# Fitting a minibinder to a hydrophobic patch with a charged rim

How can a small helical protein cover a greasy surface while satisfying the opposite charges on either side of it? The target is a Bacteroidia protein annotated as a nuclear pore complex subunit, or possibly one domain of it. Its helices present hydrophobic side chains between an acidic edge and a basic one.

Target sequence: MKDLYIDNTPSTPEINFKSSGHLSIKGKSLPEDPKKFYGPIFKWADNICAKEVELDIKLEYVNTSSSKRIIEFIKSLDNNRKIKKINLNWFYEADDPDMLEFGEMIQHSLRRTKSSYIEYEDSTE

Starting binder: MSERERMLRRLKALAKNPRLSRKDRERAARWYLILEAVAGDPEQDEAIEELKKDPRIRKLFKIL

Structure prediction before any mutation:
Amino acid sequence: MKDLYIDNTPSTPEINFKSSGHLSIKGKSLPEDPKKFYGPIFKWADNICAKEVELDIKLEYVNTSSSKRIIEFIKSLDNNRKIKKINLNWFYEADDPDMLEFGEMIQHSLRRTKSSYIEYEDSTE
Amino acid sequence: MSERERMLRRLKALAKNPRLSRKDRERAARWYLILEAVAGDPEQDEAIEELKKDPRIRKLFKIL
């Protein structure tokens, strides 16, 4: 299978999914049509061959409709029996405790994904 | 009506309550989505019981 790369825009995140199982979603997510934007991402994941997945999520902002898609995506990997091991690396800004909270809330819906919460700072103050 | 359905109704009401802060409405909406995702599991009863113990959702339910 081929890698999936989608460049970021001011309103949609960068998608970088490698066939090796290293997946990342980074940036801001407020697309007008989240089902259309995230559709290819779900389709790619349906065909994943990697036995171990490492998913990096670094979202500076996520609206409610994108939050639903993010939850569904992570859960689809958690439910995929072909994947033997799943790590979620949830990145959050030091001054954004609500994003950390969201990552911790998502864990309630996961059965076998191991989550790590990784603080980063925007040092440009 | 099941406990899950009652919790979903409460979270939806909180998410739309104009007397709450924007942050509290967003938290309620996020909890609604999480509970919806849990309800799709064959093991939803255990997941719901674990979710109910989270102090953040307990605090949110005390607002009403």

All structures and outcomes here are computed, by predicting each complex and scoring its interface, and none is measured.

Initially, Arg30, Trp31, Leu33, Ile34 and Val38 of binder helix 2 cover the patch around target Ile71, Phe102, Met105 and Ile106. Binder Lys23, Arg27 and Arg56 face the acidic edge (Asp98, Glu101, Glu104), while binder Asp41 meets the basic edge (Lys75, Arg111).

Below, every residue numbered above 60 is the target's, and the rest, along with all numbered helices, are the binder's. Each mutant is compared with the parent sequence, the best design so far, and its substitutions carry forward only if it ranks higher.

## R30W/L33F/A47V

In helix 2, Arg30 hydrogen-bonds to the target's Asp98 backbone and rests on Phe102, while Leu33 contacts Ser67, Lys68 and Ile71. Ala47 in helix 3 grazes His108 and Arg111. What do two aromatics and a valine do here?

Prediction: The rank is about the same, so the parent sequence stays. Trp30 covers Phe102 and Met105, Phe33 meets Thr64, Lys68 and Ile71, and Val47 remains peripheral. Aromatic packing may offset the lost polar bonds to Asp98.

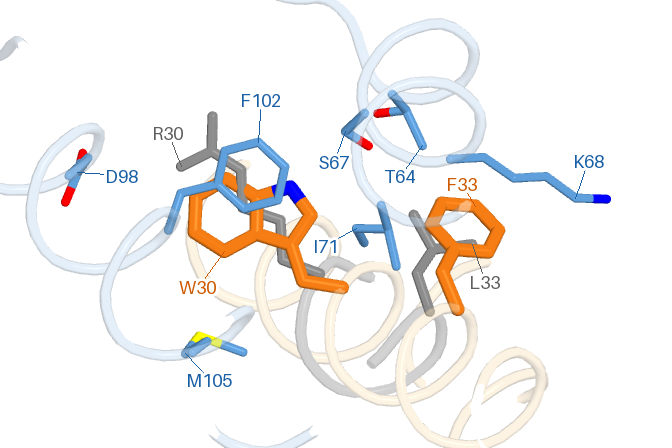
R30W and L33F near target Ile71, Phe102 and Met105, with old side chains gray, new ones orange and target residues blue. Throughout, dashed lines are the polar contacts of just the one model drawn; the discussion ignores those that don't recur across predictions.

## R27F/A37Q/D54Y

In helix 2, Arg27 forms salt bridges with target Asp98 and Glu101, and Ala37 brushes Ile71, Lys75 and Ser109. Loop residue Asp54 hydrogen-bonds to His108. How does trading both charges for rings, while lengthening residue 37, turn out?

Prediction: Computed binding goes down sharply. Phe27 lies against Glu101 and Met105, Gln37 against Ile71, Glu72 and Lys75, and Tyr54 against Glu101. This packing probably cannot replace the salt bridges lost from Arg27 and, indirectly, Arg56.

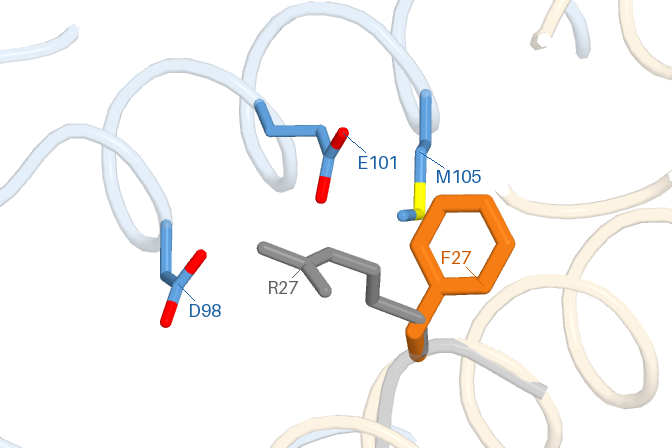
R27F beside target Asp98, Glu101 and Met105.

## R30L/A37R/R56K

Arg30 holds target Asp98 and Phe102, Ala37 sits near Lys75, and Arg56 in helix 4 contacts Glu101 and pairs with Glu104. What follows from rearranging the positive charges?

Prediction: The mutant is far inferior by the score, with no reliable placement on the target. Leucine cannot make Arg30's hydrogen bond, and Arg37 might repel Lys75, but no contacts are available to confirm either cause.

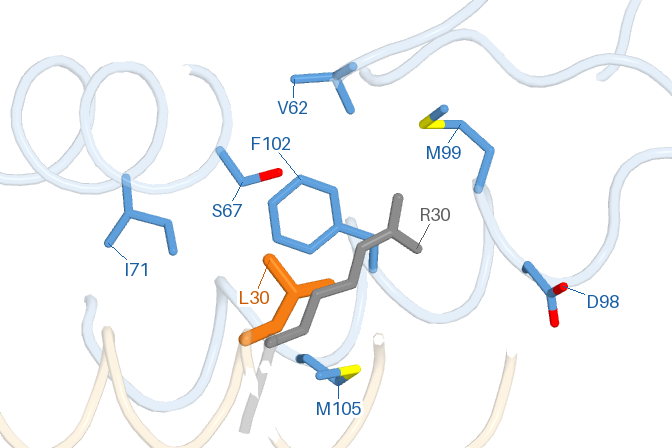
R30L laid onto the parent's pose, near target Asp98, Phe102 and Met105.

## A37M/E43R/A47P/R56L

Ala37 skims target Ile71, Glu43 and Ala47 in helix 3 lightly touch Arg111, and Arg56 pairs with Glu104. How does this mix of nonpolar substitutions and a charge reversal fare?

Prediction: Predicted binding is much weaker. Met37 reaches Ile71 and Glu72, and Pro47 meets His108, but Leu56 has no lasting contact and Arg43 sits near the positive Arg111. Repulsion, a missing salt bridge and proline's strain on a helix could all contribute.

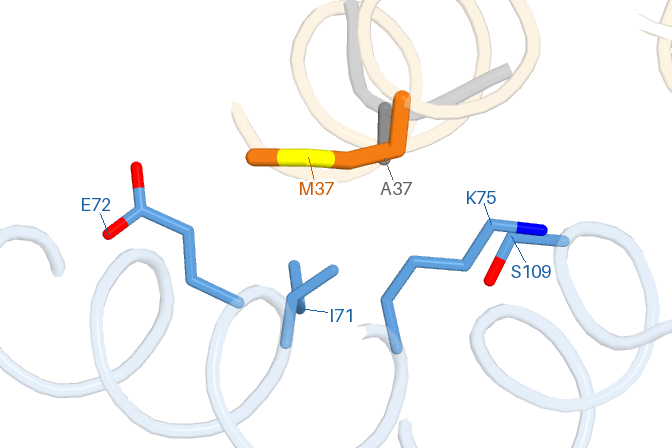
A37M with target Ile71, Glu72, Lys75 and Ser109.

## D41P/E50G/D54S

Two loop aspartates engage the target: Asp41 pairs with Lys75 and Arg111, and Asp54 bonds to His108. Glu50 in helix 3 only brushes His108. What happens without these three acids?

Prediction: The mutant ranks lower. Pro41 and Ser54 make no stable contact, Gly50 stays marginal, and Arg56 loses its hold on Glu101 and Glu104. Reduced charge pairing at both edges is a plausible cause.

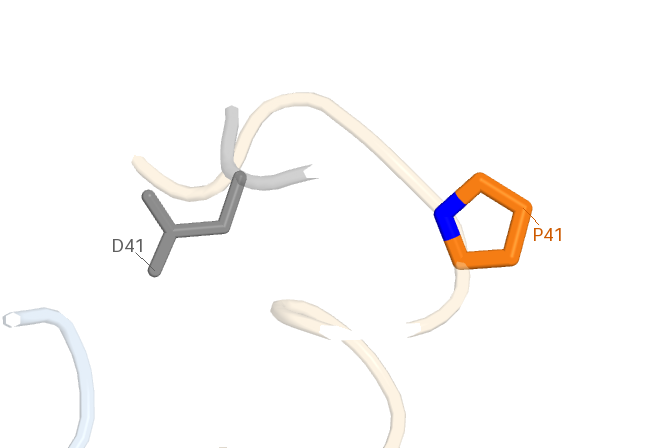
D41P, with the old binder laid onto the new pose and no target residue near enough to draw.

## W31Y/A47L/R56Q

Trp31 in helix 2 spans target Met105 and His108, Ala47 grazes His108, and Arg56 engages the acidic edge. What comes of a smaller ring, a leucine and a neutral amide?

Prediction: There is a large drop in computed binding. Tyr31 keeps Met105 and hydrogen-bonds to Glu101 but leaves His108, which Leu47 now touches. Gln56 disengages, and Asp54 leaves His108 to sit near the like-charged Glu101. The cost may be spread across these rearrangements.

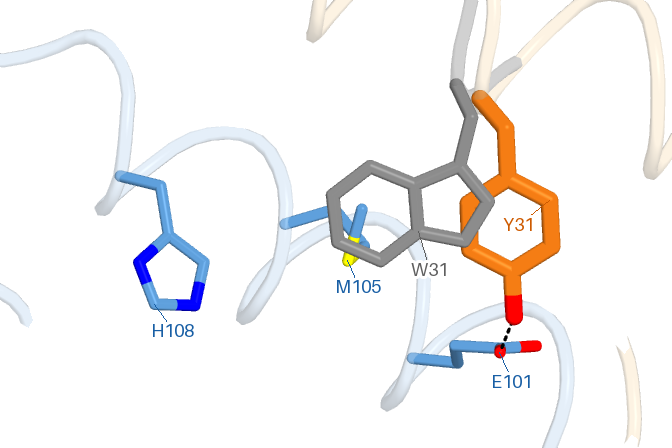
W31Y beside target Glu101, Met105 and His108.

## R22Q/L33I/I34V/A37P

All four positions lie in helix 2. Arg22 has no regular partner, Leu33 contacts target Ser67, Lys68 and Ile71, Ile34 nestles among Ile71, Met105 and Ile106, and Ala37 is peripheral. How does the altered helix compare?

Prediction: It ranks far lower. Ile33 retains Lys68 and Ile71, Val34 meets Ile71, Met105 and His108, and Gln22 and Pro37 lack partners. Arg30 shifts toward Val62 and Ser67, and Asp41 loses Lys75. Proline may distort the main contact helix, although its effect is not isolated.

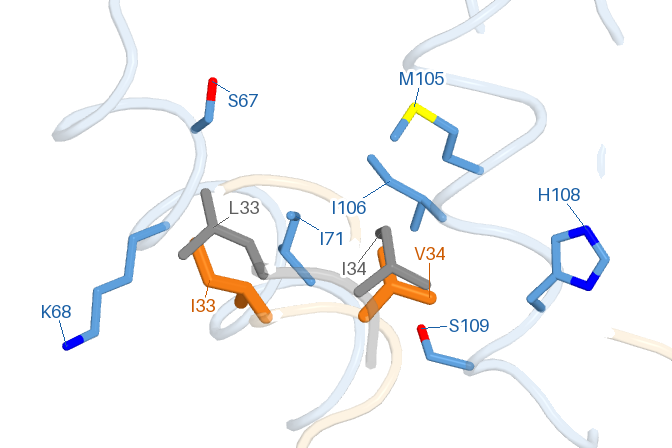
I34V and L33I near target Lys68, Ile71, Met105 and Ile106.

## R27E/D54N/R56F

Arg27 and Arg56 form salt bridges along the target's acidic edge, and Asp54 bonds to His108. What if the first charge is reversed and the others neutralized?

Prediction: Computed binding falls steeply, and no dependable complex emerges. Glu27 would face Asp98 and Glu101, so attraction probably turns into repulsion just as Arg56's pairing disappears.

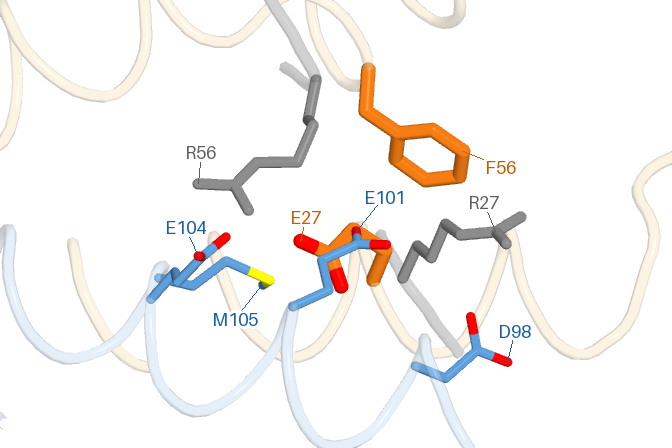
R27E and R56F laid onto the parent's pose, with target Asp98, Glu101 and Glu104.

## I34N/A37D/E50Q/R56Y

Ile34 sits on the target's hydrophobic center, Ala37 and Glu50 make glancing contacts, and Arg56 pairs with Glu104. How does a more polar helix 2 fare alongside Gln50 and Tyr56?

Prediction: By the score, this mutant is greatly inferior, and its position on the target is uncertain. Burying asparagine among Ile71, Met105 and Ile106 would likely be costly, as would losing Arg56.

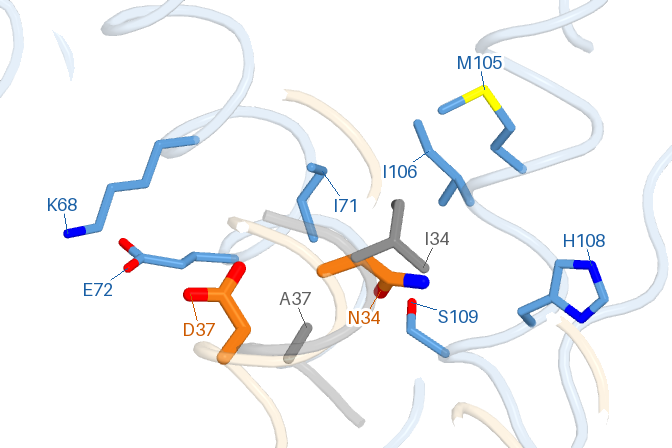
I34N and A37D laid onto the parent's pose, near target Ile71, Met105 and Ile106.

## K23T/R27M/L33F

Lys23 and Arg27 in helix 2 both pair with target Asp98, Arg27 also reaches Glu101, and Leu33 lies against Lys68 and Ile71. What results from removing both charges and enlarging residue 33?

Prediction: Predicted binding is far weaker, with no trustworthy docking arrangement. Phe33 is tolerated in R30W/L33F/A47V, so suspicion falls mainly on the missing positive charges.

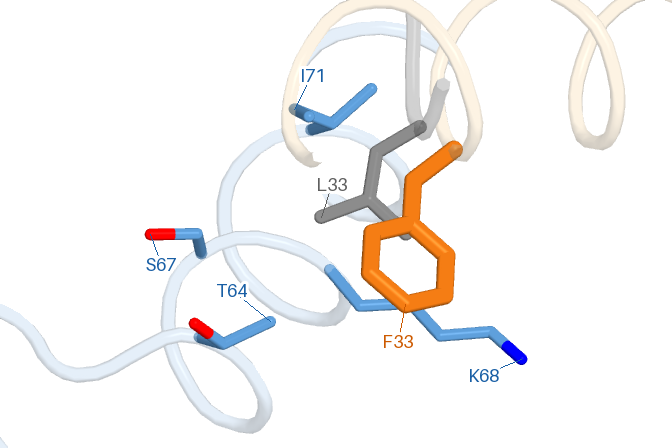
L33F laid onto the parent's pose, beside target Thr64, Ser67, Lys68 and Ile71.

## A47S/E50D/R56A

Ala47 and Glu50 only just reach target His108, whereas Arg56 contacts Glu101 and Glu104. What is the effect of two modest substitutions plus a truncated residue 56?

Prediction: The mutant ranks much lower. Ser47 and Asp50 have no persistent contacts, and Ala56 merely grazes Glu101. Since the other two positions contribute little contact in the parent sequence, losing Arg56 is the likeliest explanation.

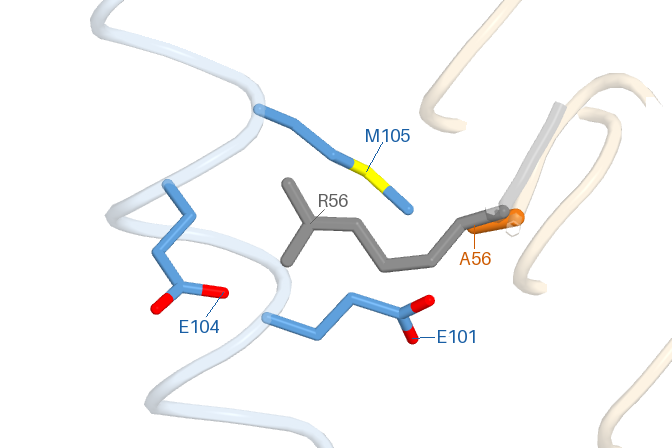
R56A with target Glu101, Glu104 and Met105.

## A37T/E43K/D54T

Ala37 brushes target Ile71 and Lys75, Glu43 skims Arg111, and Asp54 hydrogen-bonds to His108. Where do two threonines and a lysine leave the design?

Prediction: Computed binding is essentially unchanged, and the parent sequence is kept. Thr37 rests on Ile71 and Lys75, and Lys43 lies along Ser109, Leu110 and Arg111. This packing may balance Thr54's disengagement and the broken Asp41–Arg111 salt bridge. Asp54's hydrogen bond appears dispensable.

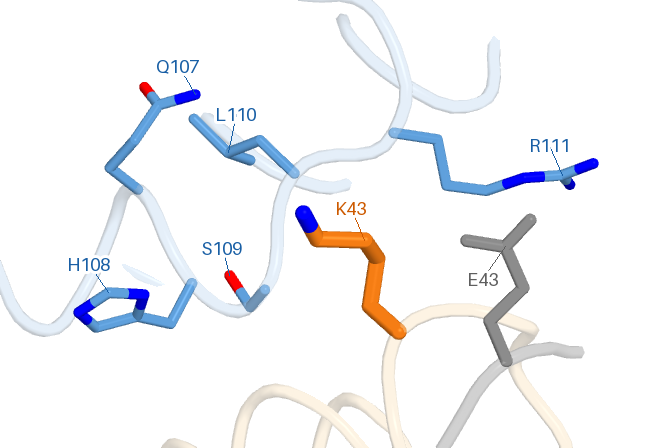
E43K near target Ser109, Leu110 and Arg111, with the old binder laid onto the new pose.

## L33N/I34V/D54T

Leu33 and Ile34 share target Ile71, Ile34 also touches Met105 and Ile106, and Asp54 holds His108. What happens with a polar residue 33, a shorter residue 34 and threonine in the loop?

Prediction: Predicted binding weakens greatly. Asn33 hydrogen-bonds to Ser67 and the Thr64 backbone and touches Lys68, Val34 keeps only Met105, and Thr54 is unengaged. The new polar bonds apparently fail to compensate for thinner hydrophobic coverage.

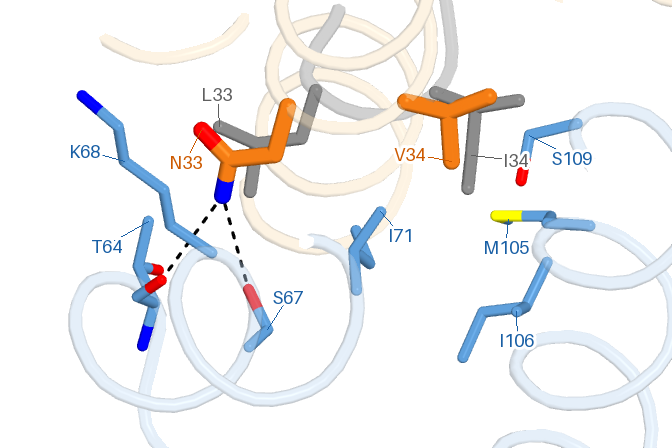
L33N and I34V near target Thr64, Ser67, Ile71 and Met105.

## K12A/N17E/I34V/A39T

Lys12 in helix 1 and the loop residues Asn17 and Ala39 have no sustained target contact. Ile34 touches target Ile71, Met105 and Ile106. How does trimming it fare together with three substitutions outside the interface?

Prediction: This mutant is superior by the score and becomes the parent sequence. Val34 contacts Met105 and Ile106, while Ala12, Glu17 and Thr39 remain unengaged. The contacts do not explain the gain, and Val34 also occurs in two much poorer mutants, so no single substitution earns the credit.

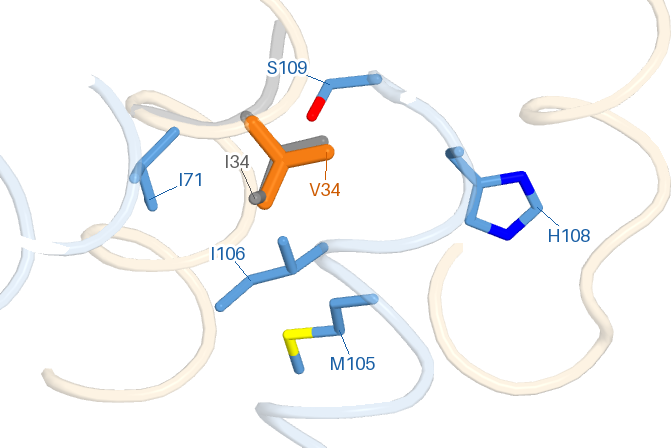
I34V among target Ile71, Met105 and Ile106.

## E36Y/E46R/A47V

Glu36 in helix 2 grazes target Lys68. In helix 3, Glu46 has no stable partner and Ala47 brushes His108. What do tyrosine, arginine and valine make of these peripheral positions?

Prediction: Computed binding goes up, and all three substitutions join the parent sequence. Arg46 hydrogen-bonds to the backbone of His108 and Leu110, Val47 settles against His108 and Ser109, and Tyr36 has no steady contact. Arginine suits the exposed carbonyls where a target helix ends. Together with Val47's packing, those bonds may outweigh the His108 contacts lost by Leu51 and Asp54.

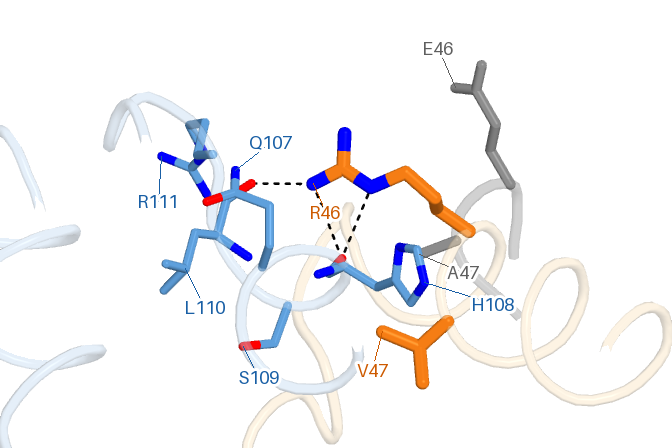
E46R and A47V near target His108, Ser109 and Leu110, with the old binder laid onto the new pose.

## A37S/E50A/K53A

Ala37 lightly touches target Ile71 and Lys75. In helix 3, Glu50 now rests on His108, and Lys53 has no consistent partner. What does adding a hydroxyl and removing two charges do?

Prediction: The mutant ranks about level with the parent sequence and is not carried forward. Ser37 meets Lys75 and Ala50 still reaches His108, although Trp31 loses that histidine. The charges at positions 50 and 53 seem to matter little, at least when removed together.

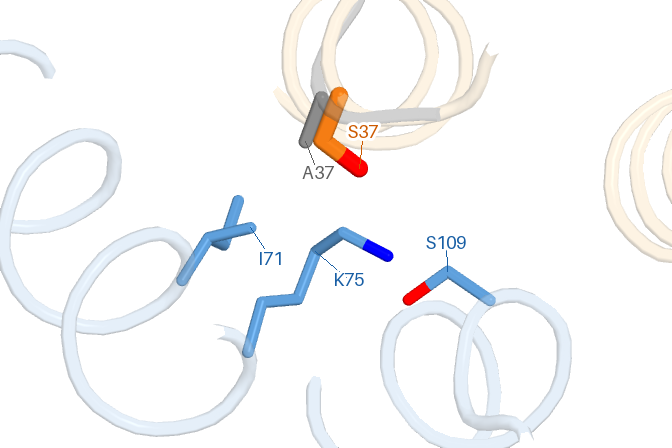
A37S beside target Ile71, Lys75 and Ser109.

## R30Y/L33H/A37E/E43D

Arg30 bonds to the target's Asp98 backbone and covers Phe102 and Met105. Leu33 contacts Ser67 and Lys68, Ala37 skims Ile71 and Lys75, and Glu43 now forms salt bridges with Lys75 and Arg111. How do two polar rings, an added acid and a shortened one fare?

Prediction: The mutant ranks far below the parent sequence and cannot be placed with confidence. Polar groups near Ile71 and aspartate's shorter reach are possible causes that cannot be separated here.

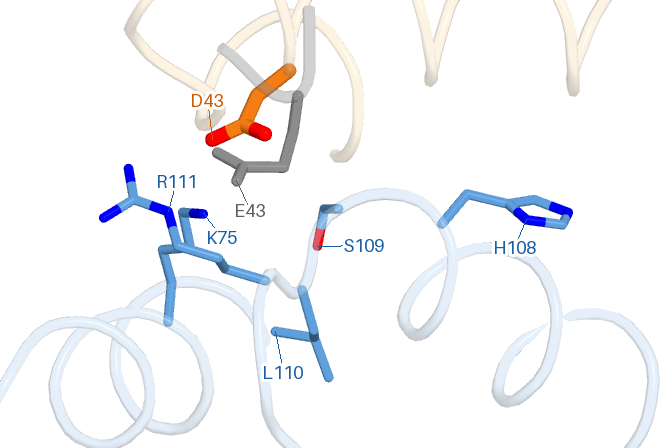
E43D laid onto the parent's pose, near target Lys75, Ser109 and Arg111.

## L33Y/V34F/R56N

Leu33 touches target Ser67 and Lys68, Val34 sits on Met105 and Ile106, and Arg56 now pairs with Glu101. What follows from two neighboring aromatics and a neutral residue 56?

Prediction: Predicted binding is weaker. Tyr33 touches Thr64, Phe34 spreads over Ile71, Met105, Ile106, His108 and Ser109, and Asn56 touches Glu101 and hydrogen-bonds to Glu104. Arg30 trades Asp98 for Val62 and Ser67, and Val38 leaves Ser109. The bulky rings may displace helix 2, compounding the loss of Arg56's salt bridge.

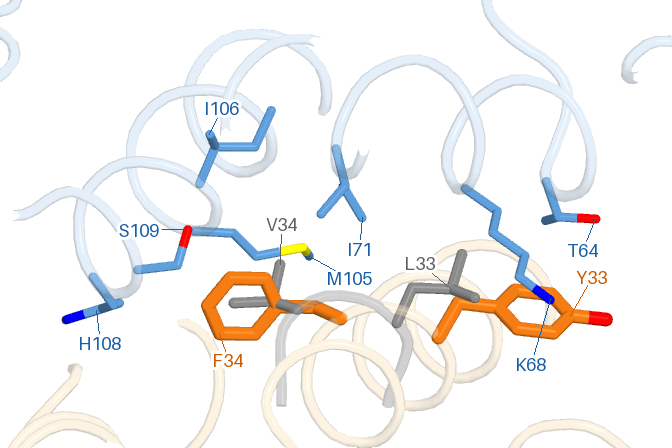
V34F and L33Y near target Thr64, Ile71, Met105 and Ile106.

## What this target wants from a binder

The best design overall carries K12A/N17E/I34V/E36Y/A39T/E46R/A47V. It ranks higher than the starting binder, and its interface is predicted with confidence.

Final sequence: MSERERMLRRLAALAKEPRLSRKDRERAARWYLVLYAVTGDPEQDRVIEELKKDPRIRKLFKIL

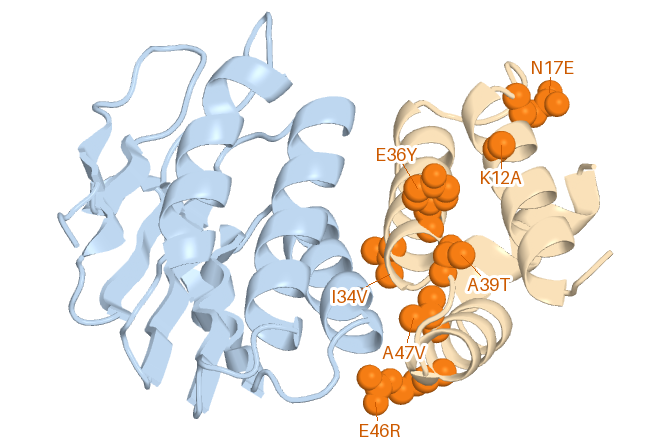
The whole final complex, with the target pale blue, the binder pale orange and side chains that differ from the start as orange spheres.

Because substitutions always come in groups, lessons about individual positions are inferences. At the center, the predictions favor a nonpolar face on binder helix 2: Trp31 over target Met105 and His108, a hydrophobic residue such as leucine at 33, valine or isoleucine at 34, and Val38 against Ser109. Arg30 supplies both packing and a hydrogen bond to the target backbone, though tryptophan is tolerated there in one combination.

At the rim, they favor complementary charges. Binder Lys23, Arg27 and Arg56 meet the acidic edge, and every mutant replacing one of them ranks lower. Binder Asp41 and Glu43 meet the basic edge, although position 43 also accepts lysine in one mutant. Nearby, the predictions favor a long hydrogen-bond donor, Arg46, together with a compact hydrophobic Val47 around target His108.

The predictions disfavor mutants that strip positive charge from opposite the acidic edge, put polar side chains at 33 or 34, crowd both of those positions with rings, or introduce proline into a contacting helix. Extra contacts alone do not ensure stronger predicted binding, particularly when they come at the expense of the salt bridges to the target's acids.